# Editing a minibinder against a bacterial GNAT acetyltransferase

The target is a bacterial acetyltransferase of the GNAT family, whose members typically transfer acetyl groups from acetyl-CoA.

Target sequence: MLDLKIKYNELTAEQFIELWETVWGDGPSLEQTRLAMKHTLFRVSIWDGDCIVAMARMNGDMGLNYYIKDVVVRPEYQGKGIGRMLIDELRRFINNNGVKGTDIFVELCAVPDKIPFYEKFGFEANEAQRLKKFYHVE

The starting design, a helical minibinder of 64 residues: MFEFLEKYDAYESKRLYVALIDIDESDLSPEEEETRDKMLDVLRALIDKKAKEAGIDRYEVMSS

Co-folded model of the target and the binder:
């Protein structure tokens, strides 16, 4: 039986990389990840004892828009409601920090097979092409 | 529909929330999953409500 704890803004670069690599293999460098953690507005992580089992992070200005990134559930913990726990905490943060009565734009990029999961929370997949580019830091 | 949940305090509500999360989704019919999802919504709101009423920081509840 799981005994899950939720932590806020405590996710370290080392913990991020460990969990990231369980799903995607080789992750970003430690130095790059430390920089990202330092500047991330909101980080949520879920723990089974000392084992990190899920994480998400979100950036934005709290008033007009947010971008959700790096939603990961450790493979052996998938098929439960843990992804929902992450989204629930992100939605609570959004609601608690916005201007009452206003709408805030919230977006993410999901692989196709995860679209139905996010649709349960009111996200709409759209067919408009988003422009993207990897910039190489010289 | 879930009025019986109102008797639980913040910590009890968090424990029930996690217990419902722990259910393997493959063990649930679509109707059972919908019911679980509705209960999760209620328990999430109840955690916040009961923590506020008791003067407890929600962080303390969720990190326990």
């Amino acid at each position: 039986m799981l005994d899950l704890k939720i932590k806020y803004n405590e996710l370290t670069a080392e913990q991020f990389i460990e969990l990231w690599e369980t799903v995607w293999g080789d992750g970003p460098s430690l130095e790059q990840t430390r920089l990202a953690m330092k500047h991330t507005l909101f980080r949520v992580s879920i723990w089974d004892g000392d084992c990190i089992v899920a994480m998400a992070r979100m950036n934005g200005d709290m008033g007009l828009n947010y971008y959700i990134k790096d939603v990961v559930v450790r493979p052996e913990y998938q098929g439960k409601g843990i992804g929902r726990m992450l989204i629930d905490e992100l939605r609570r943060f959004i609601n608690n920090n916005g201007v009452k009565g206003t709408d805030i734009f919230v977006e993410l990029c999901a692989v196709p097979d995860k679209i139905p999961f996010y649709e349960k929370f009111g996200f709409e997949a759209n067919e408009a092409q988003r422009l993207k580019k990897f910039y190489h830091v010289e | 529909m879930f009025e019986f949940l109102e008797k639980y305090d913040a910590y009890e509500s968090k424990r029930l929330y996690v217990a419902l999360i722990d259910i393997d989704e493959s063990d649930l019919s679509p109707e059972e999953e919908e019911t679980r999802d509705k209960m999760l919504d209620v328990l999430r709101a109840l955690i916040d409500k009961k923590a506020k009423e008791a003067g407890i920081d929600r962080y303390e509840v969720m990190s326990s």

The site spans the target's N-terminal loop and strand, a loop from Gly79 to Gly81, and the following helix, where Ile82 and Met85 lie among the charged Arg84, Asp88, Glu89, Arg91 and Arg92.

All structures and binding effects here are computed rather than measured, so they may be mistaken. Each variant makes one edit to the incumbent, the best binder design so far, and is compared with it.

## Ser64→Asn

What does asparagine do at the binder's C-terminus?

Result: The variant scores below the incumbent. Serine only grazes target Asp3 and Lys5, whereas the new residue's backbone hydrogen-bonds to Lys5. Binder Ser63 gains a bond to the backbone of target Ile6, and binder Tyr59 switches its bond from target Glu10 to Arg92. These contacts leave the decline unexplained.

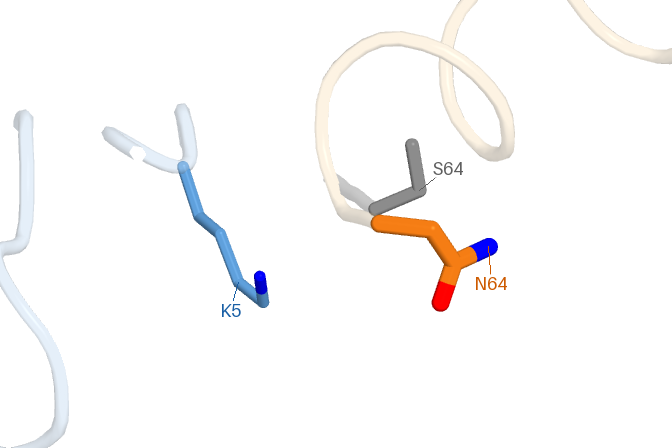
Ser64→Asn beside target Lys5, with the old side chain gray, the new one orange and the target's residues blue. These views use one predicted model apiece and draw its polar contacts as dashes; the text goes by what most predictions agree on, which may be fewer bonds.

## Ile21→Arg

How does arginine fare here in the binder's second helix?

Result: It is predicted to weaken binding greatly. Isoleucine nestles against target Gly81, Ile82 and Met85, sharing a backbone hydrogen bond with Gly81. The variant has no reliable binding pose, probably because this nonpolar patch accommodates a long, charged side chain poorly.

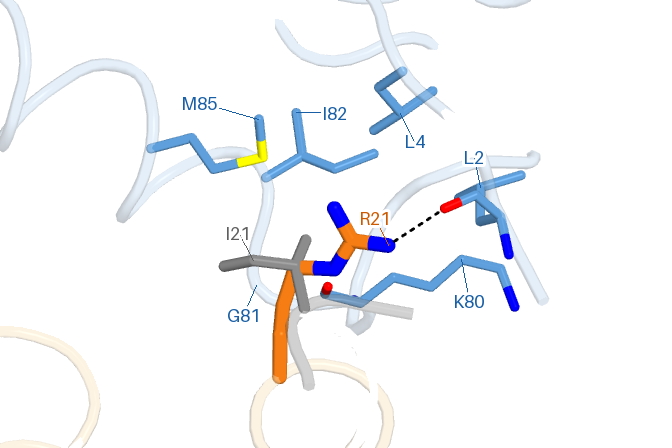
Ile21→Arg with target Gly81, Ile82 and Met85.

## Asp22→Gln

What if the neighboring acid becomes a neutral amide?

Result: This is a far poorer predicted binder. Aspartate forms a salt bridge with target Lys80 and hydrogen-bonds to the backbone of target Leu2. Glutamine can hydrogen-bond but is longer and uncharged, which may explain why the binder's placement becomes uncertain.

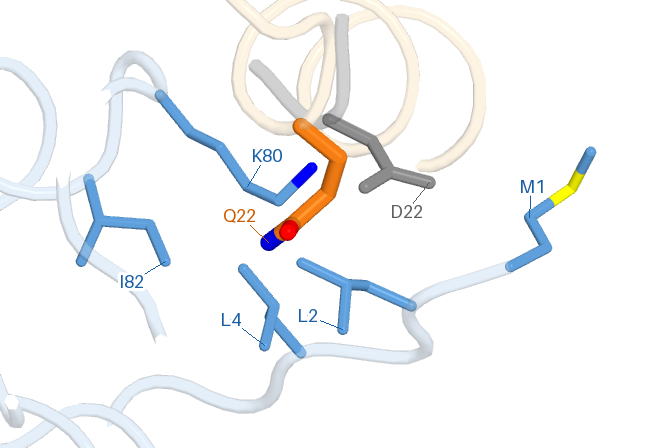
Asp22→Gln overlaid on the incumbent's pose, near target Leu2 and Lys80.

## Tyr17→Asn

Does a small polar residue suit this second-helix position?

Result: The variant scores far below the incumbent. Tyrosine rests on target Met85 and hydrogen-bonds to target Asp88. No dependable complex emerges with asparagine, which is probably too short to do both jobs.

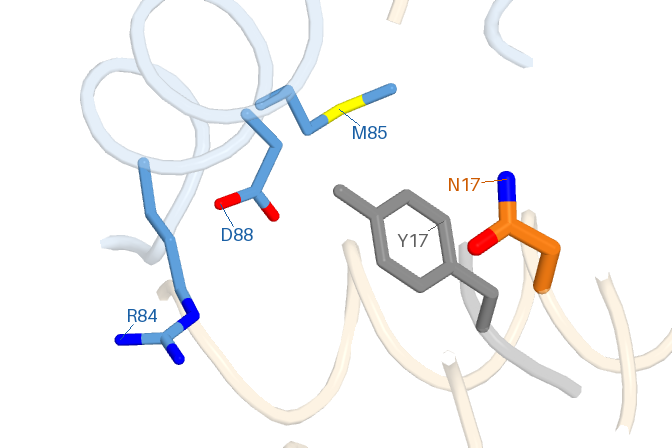
Tyr17→Asn overlaid on the incumbent's pose, near target Met85 and Asp88.

## Asp22→Leu

What happens with a hydrophobic side chain at position 22?

Result: Predicted binding weakens sharply. The pose is unresolved, but leucine can reproduce neither aspartate's salt bridge to target Lys80 nor its side-chain hydrogen bond to Leu2. Together with glutamine, this suggests that the charge matters.

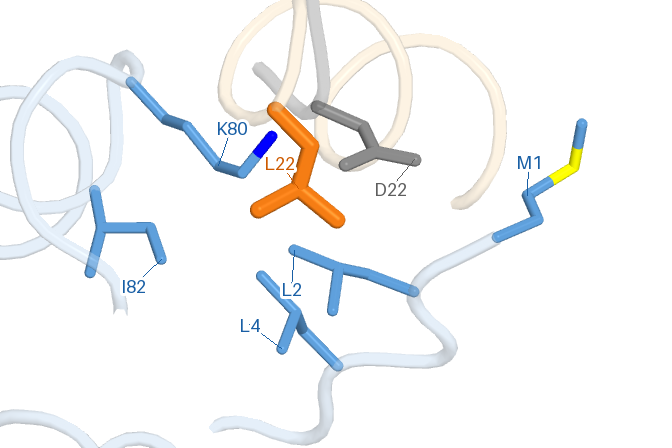
Asp22→Leu superimposed on the incumbent's pose, beside target Leu2 and Lys80.

## Asp41→Ala

What does alanine do here in the third helix?

Result: It makes a much poorer predicted binder. Aspartate pairs with target Arg84, and the variant has no convincing pose. Losing that salt bridge likely outweighs alanine's tendency to favor helices.

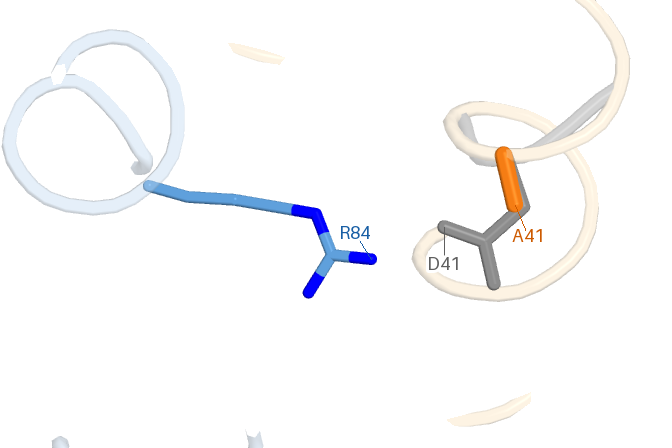
Asp41→Ala overlaid on the incumbent's pose, beside target Arg84.

## Tyr17→Trp

How does a larger aromatic ring fare at position 17?

Result: Binding is predicted to weaken greatly. Tryptophan might cover target Met85, but it is bulkier than tyrosine and lacks the hydroxyl that reaches Asp88. Its contacts cannot be assigned reliably, and aromatic character alone seems insufficient.

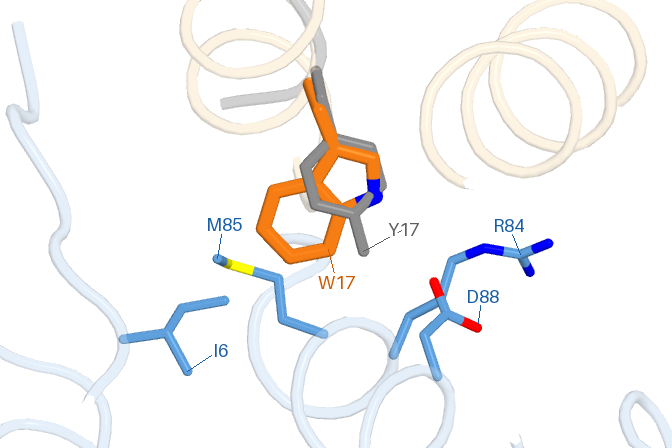
Tyr17→Trp superimposed on the incumbent's pose, among target Ile6, Arg84, Met85 and Asp88.

## Asp37→Ala

What follows from trimming this third-helix acid?

Result: The design falls far below the incumbent. Aspartate lies against target Arg84 and forms a salt bridge with it. The alanine variant cannot be placed with confidence, suggesting that binder Asp41 alone is not enough to hold that arginine.

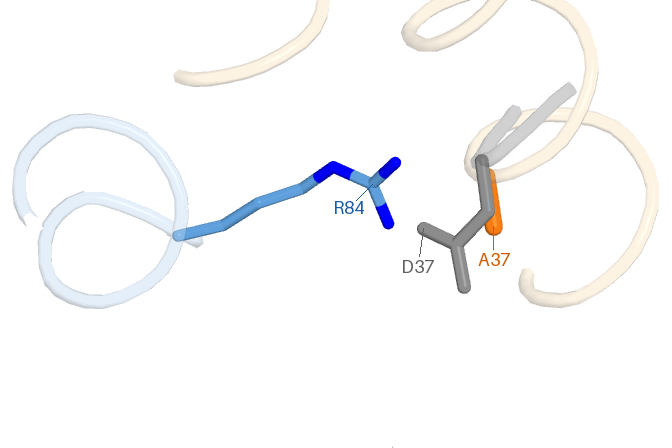
Asp37→Ala beside target Arg84.

## Asp48→Met

Does a flexible, nonpolar side chain suit this spot farther along the helix?

Result: The variant is a far poorer predicted binder. Aspartate offers target Arg92 both close packing and an opposite charge. Methionine could supply only the packing, a plausible reason why no clear pose emerges.

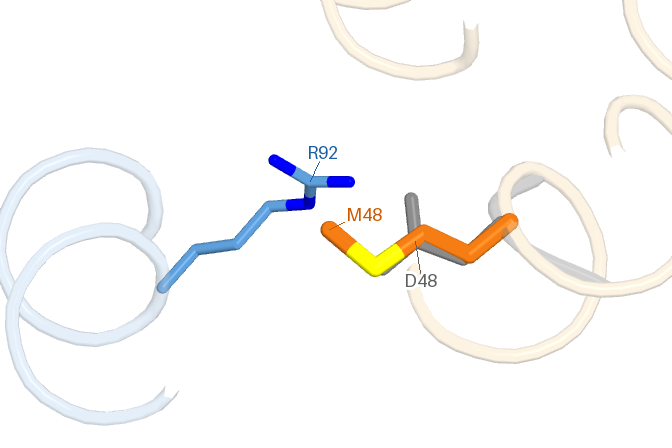
Asp48→Met overlaid on the incumbent's pose, beside target Arg92.

## Leu40→Lys

What if this third-helix position carries a positive charge?

Result: The edit is predicted to weaken binding severely. Leucine leans on target Arg84. The variant's pose is uncertain, but lysine might repel that arginine and compete for the binder's nearby aspartates.

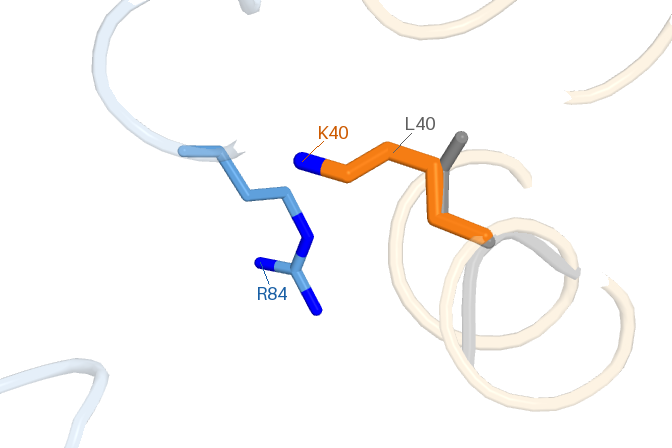
Leu40→Lys superimposed on the incumbent's pose, next to target Arg84.

## Arg44→Lys

What comes of exchanging basic residues in the third helix?

Result: Lysine scores far below arginine. The incumbent's arginine forms a salt bridge with target Asp88 while sitting near the like charges of target Arg84 and Arg91. Lysine yields no trustworthy pose, perhaps because it keeps the repulsion while fitting Asp88 less well.

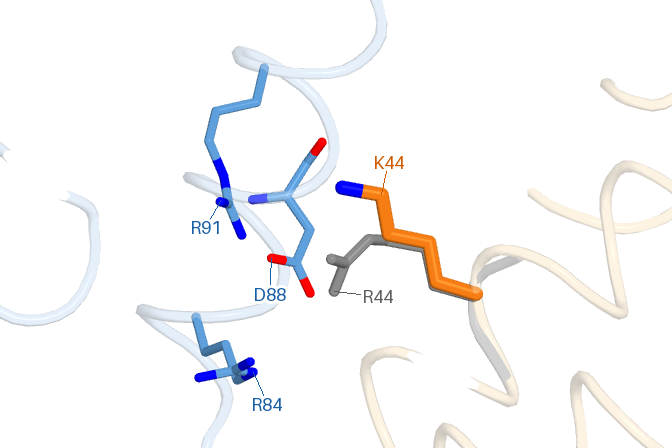
Arg44→Lys overlaid on the incumbent's pose, among target Arg84, Asp88 and Arg91.

## Lys14→Gln

How does a neutral hydrogen-bond donor fare here in the second helix?

Result: This is a poorer predicted binder. Lysine donates a hydrogen bond to the backbone of target Leu4. The shorter glutamine may not reach, though the pose is too uncertain to tell.

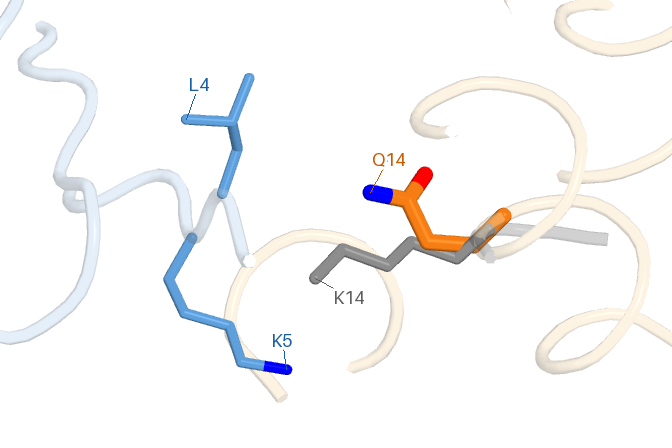
Lys14→Gln near target Leu4 and Lys5.

## Asp24→Pro

What does proline do in the loop after the second helix?

Result: The variant is a far better predicted binder and becomes the incumbent. Both residues merely brush target Gly79 and Lys80, and binder Asp22 loses its backbone hydrogen bond to Lys80, so the contacts do not explain the gain. Proline restricts the backbone and may hold the loop in a shape suited to binding.

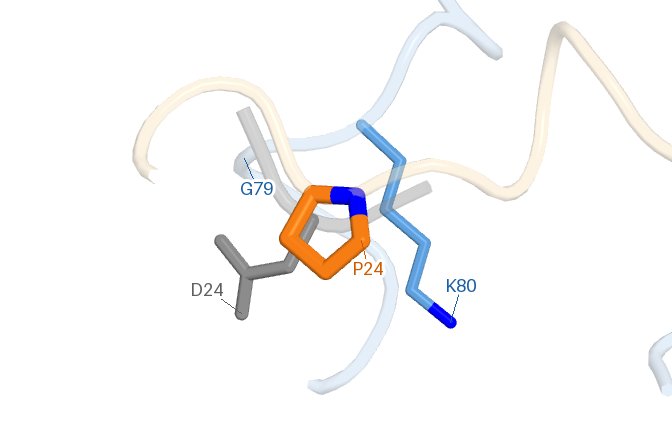
Asp24→Pro beside target Gly79 and Lys80.

## Ile23→Arg

With Pro24 in place, does arginine suit the adjacent loop position?

Result: It scores below the incumbent, so isoleucine stays. Either residue makes only glancing contact with target Lys80, leaving no evident cause at the interface.

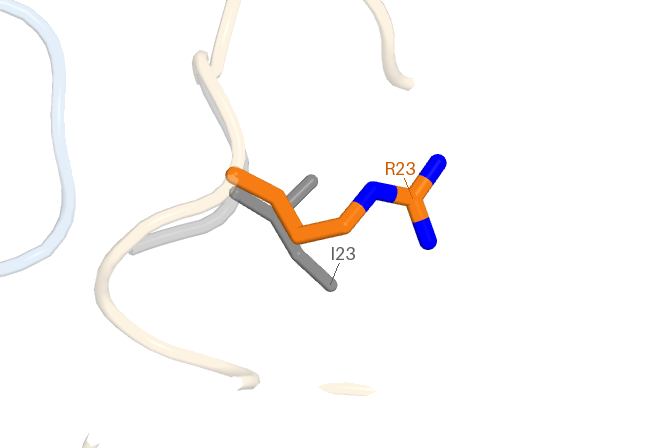
Ile23→Arg, with no target residue close enough to be drawn.

## Arg44→His

What happens when position 44 carries a compact, mostly neutral ring?

Result: The edit is predicted to strengthen binding greatly and joins Pro24 in the incumbent. Histidine gives up the salt bridge to target Asp88 but still sits against it, while also touching Arg92 and hydrogen-bonding to Glu89. The like-charge crowding with target Arg84 and Arg91 disappears.

Elsewhere, binder Asp37 trades packing against target Arg84 for a backbone hydrogen bond to it. Target Arg92 picks up packing from binder Asp48 and a hydrogen bond from binder Tyr59. Relief of repulsion probably contributes to the gain, which would fit the poor showing of positively charged lysine.

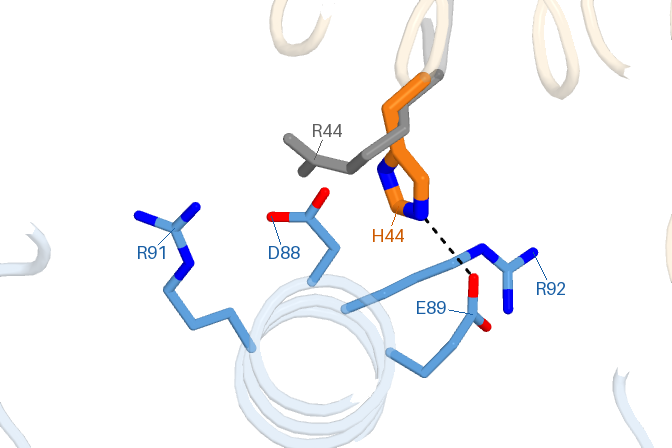
Arg44→His among target Asp88, Glu89, Arg91 and Arg92.

## Arg58→Glu

What does reversing this charge in the fourth helix do?

Result: The variant is a poorer predicted binder, and the incumbent stands. Arginine hydrogen-bonds to target Tyr8 and forms a salt bridge with Glu89, despite lying against the positive Arg92. Glutamate keeps only the packing with Arg92.

Binder His44 gains a hydrogen bond to target Arg92, while binder Asp48 loses its packing there. Binder Tyr59 now rests against Arg92 and moves its hydrogen bond to target Asn96. The lost links to Tyr8 and Glu89 seem to outweigh any relief of repulsion.

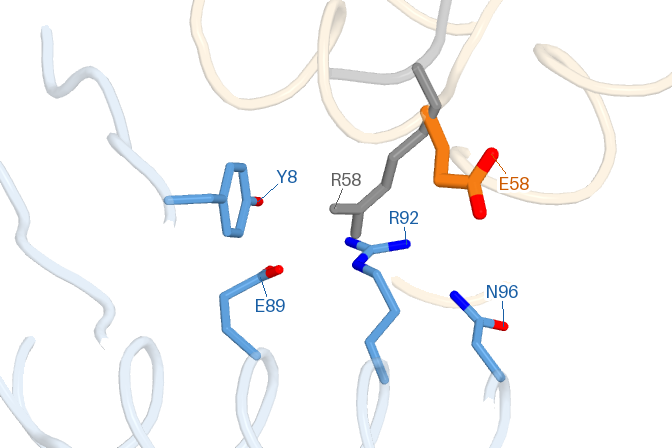
Arg58→Glu among target Tyr8, Glu89, Arg92 and Asn96.

## The design with Asp24→Pro and Arg44→His

The best design overall carries these two edits. It scores far above the start, and its interface is predicted with confidence.

Final sequence: MFEFLEKYDAYESKRLYVALIDIPESDLSPEEEETRDKMLDVLHALIDKKAKEAGIDRYEVMSS

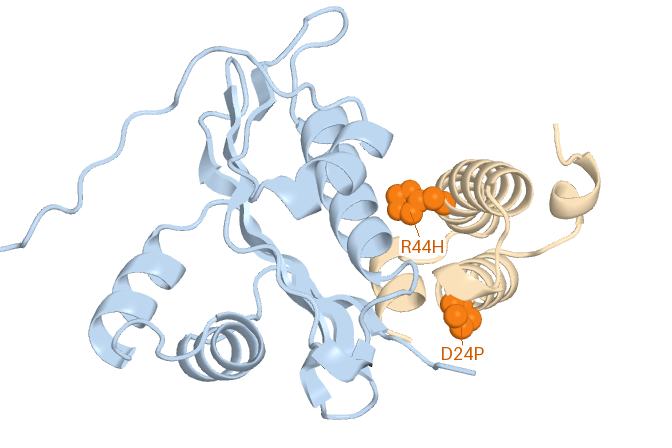
The final complex, with the target pale blue, the binder pale orange, and the side chains of Pro24 and His44 as orange spheres.

## What this target wants from a binder

The predictions favor a nonpolar center: binder Ile21 against target Ile82 and Met85, with binder Tyr17 covering Met85 and bonding to Asp88. Along the target's N-terminal stretch, they favor binder Lys14 reaching the Leu4 backbone. Binder Val18, Tyr59 and Met62 also pack along this stretch, though no variant tests them.

Around that center, the modelled interface relies on acids facing basic residues. Binder Asp22 meets target Lys80, Asp37 and Asp41 meet Arg84, and Asp48 meets Arg92. Proline is favored at binder position 24, possibly for loop shape, with isoleucine preferred to arginine beside it.

The predictions argue against neutralizing those acids, resizing Tyr17, putting arginine at position 21, or placing positive charge near target Arg84 and Arg91, where binder Leu40 and His44 fare better. Each charge needs judging by all its neighbors, however: binder Arg58 is preferred to glutamate even beside target Arg92, probably because it also engages Tyr8 and Glu89.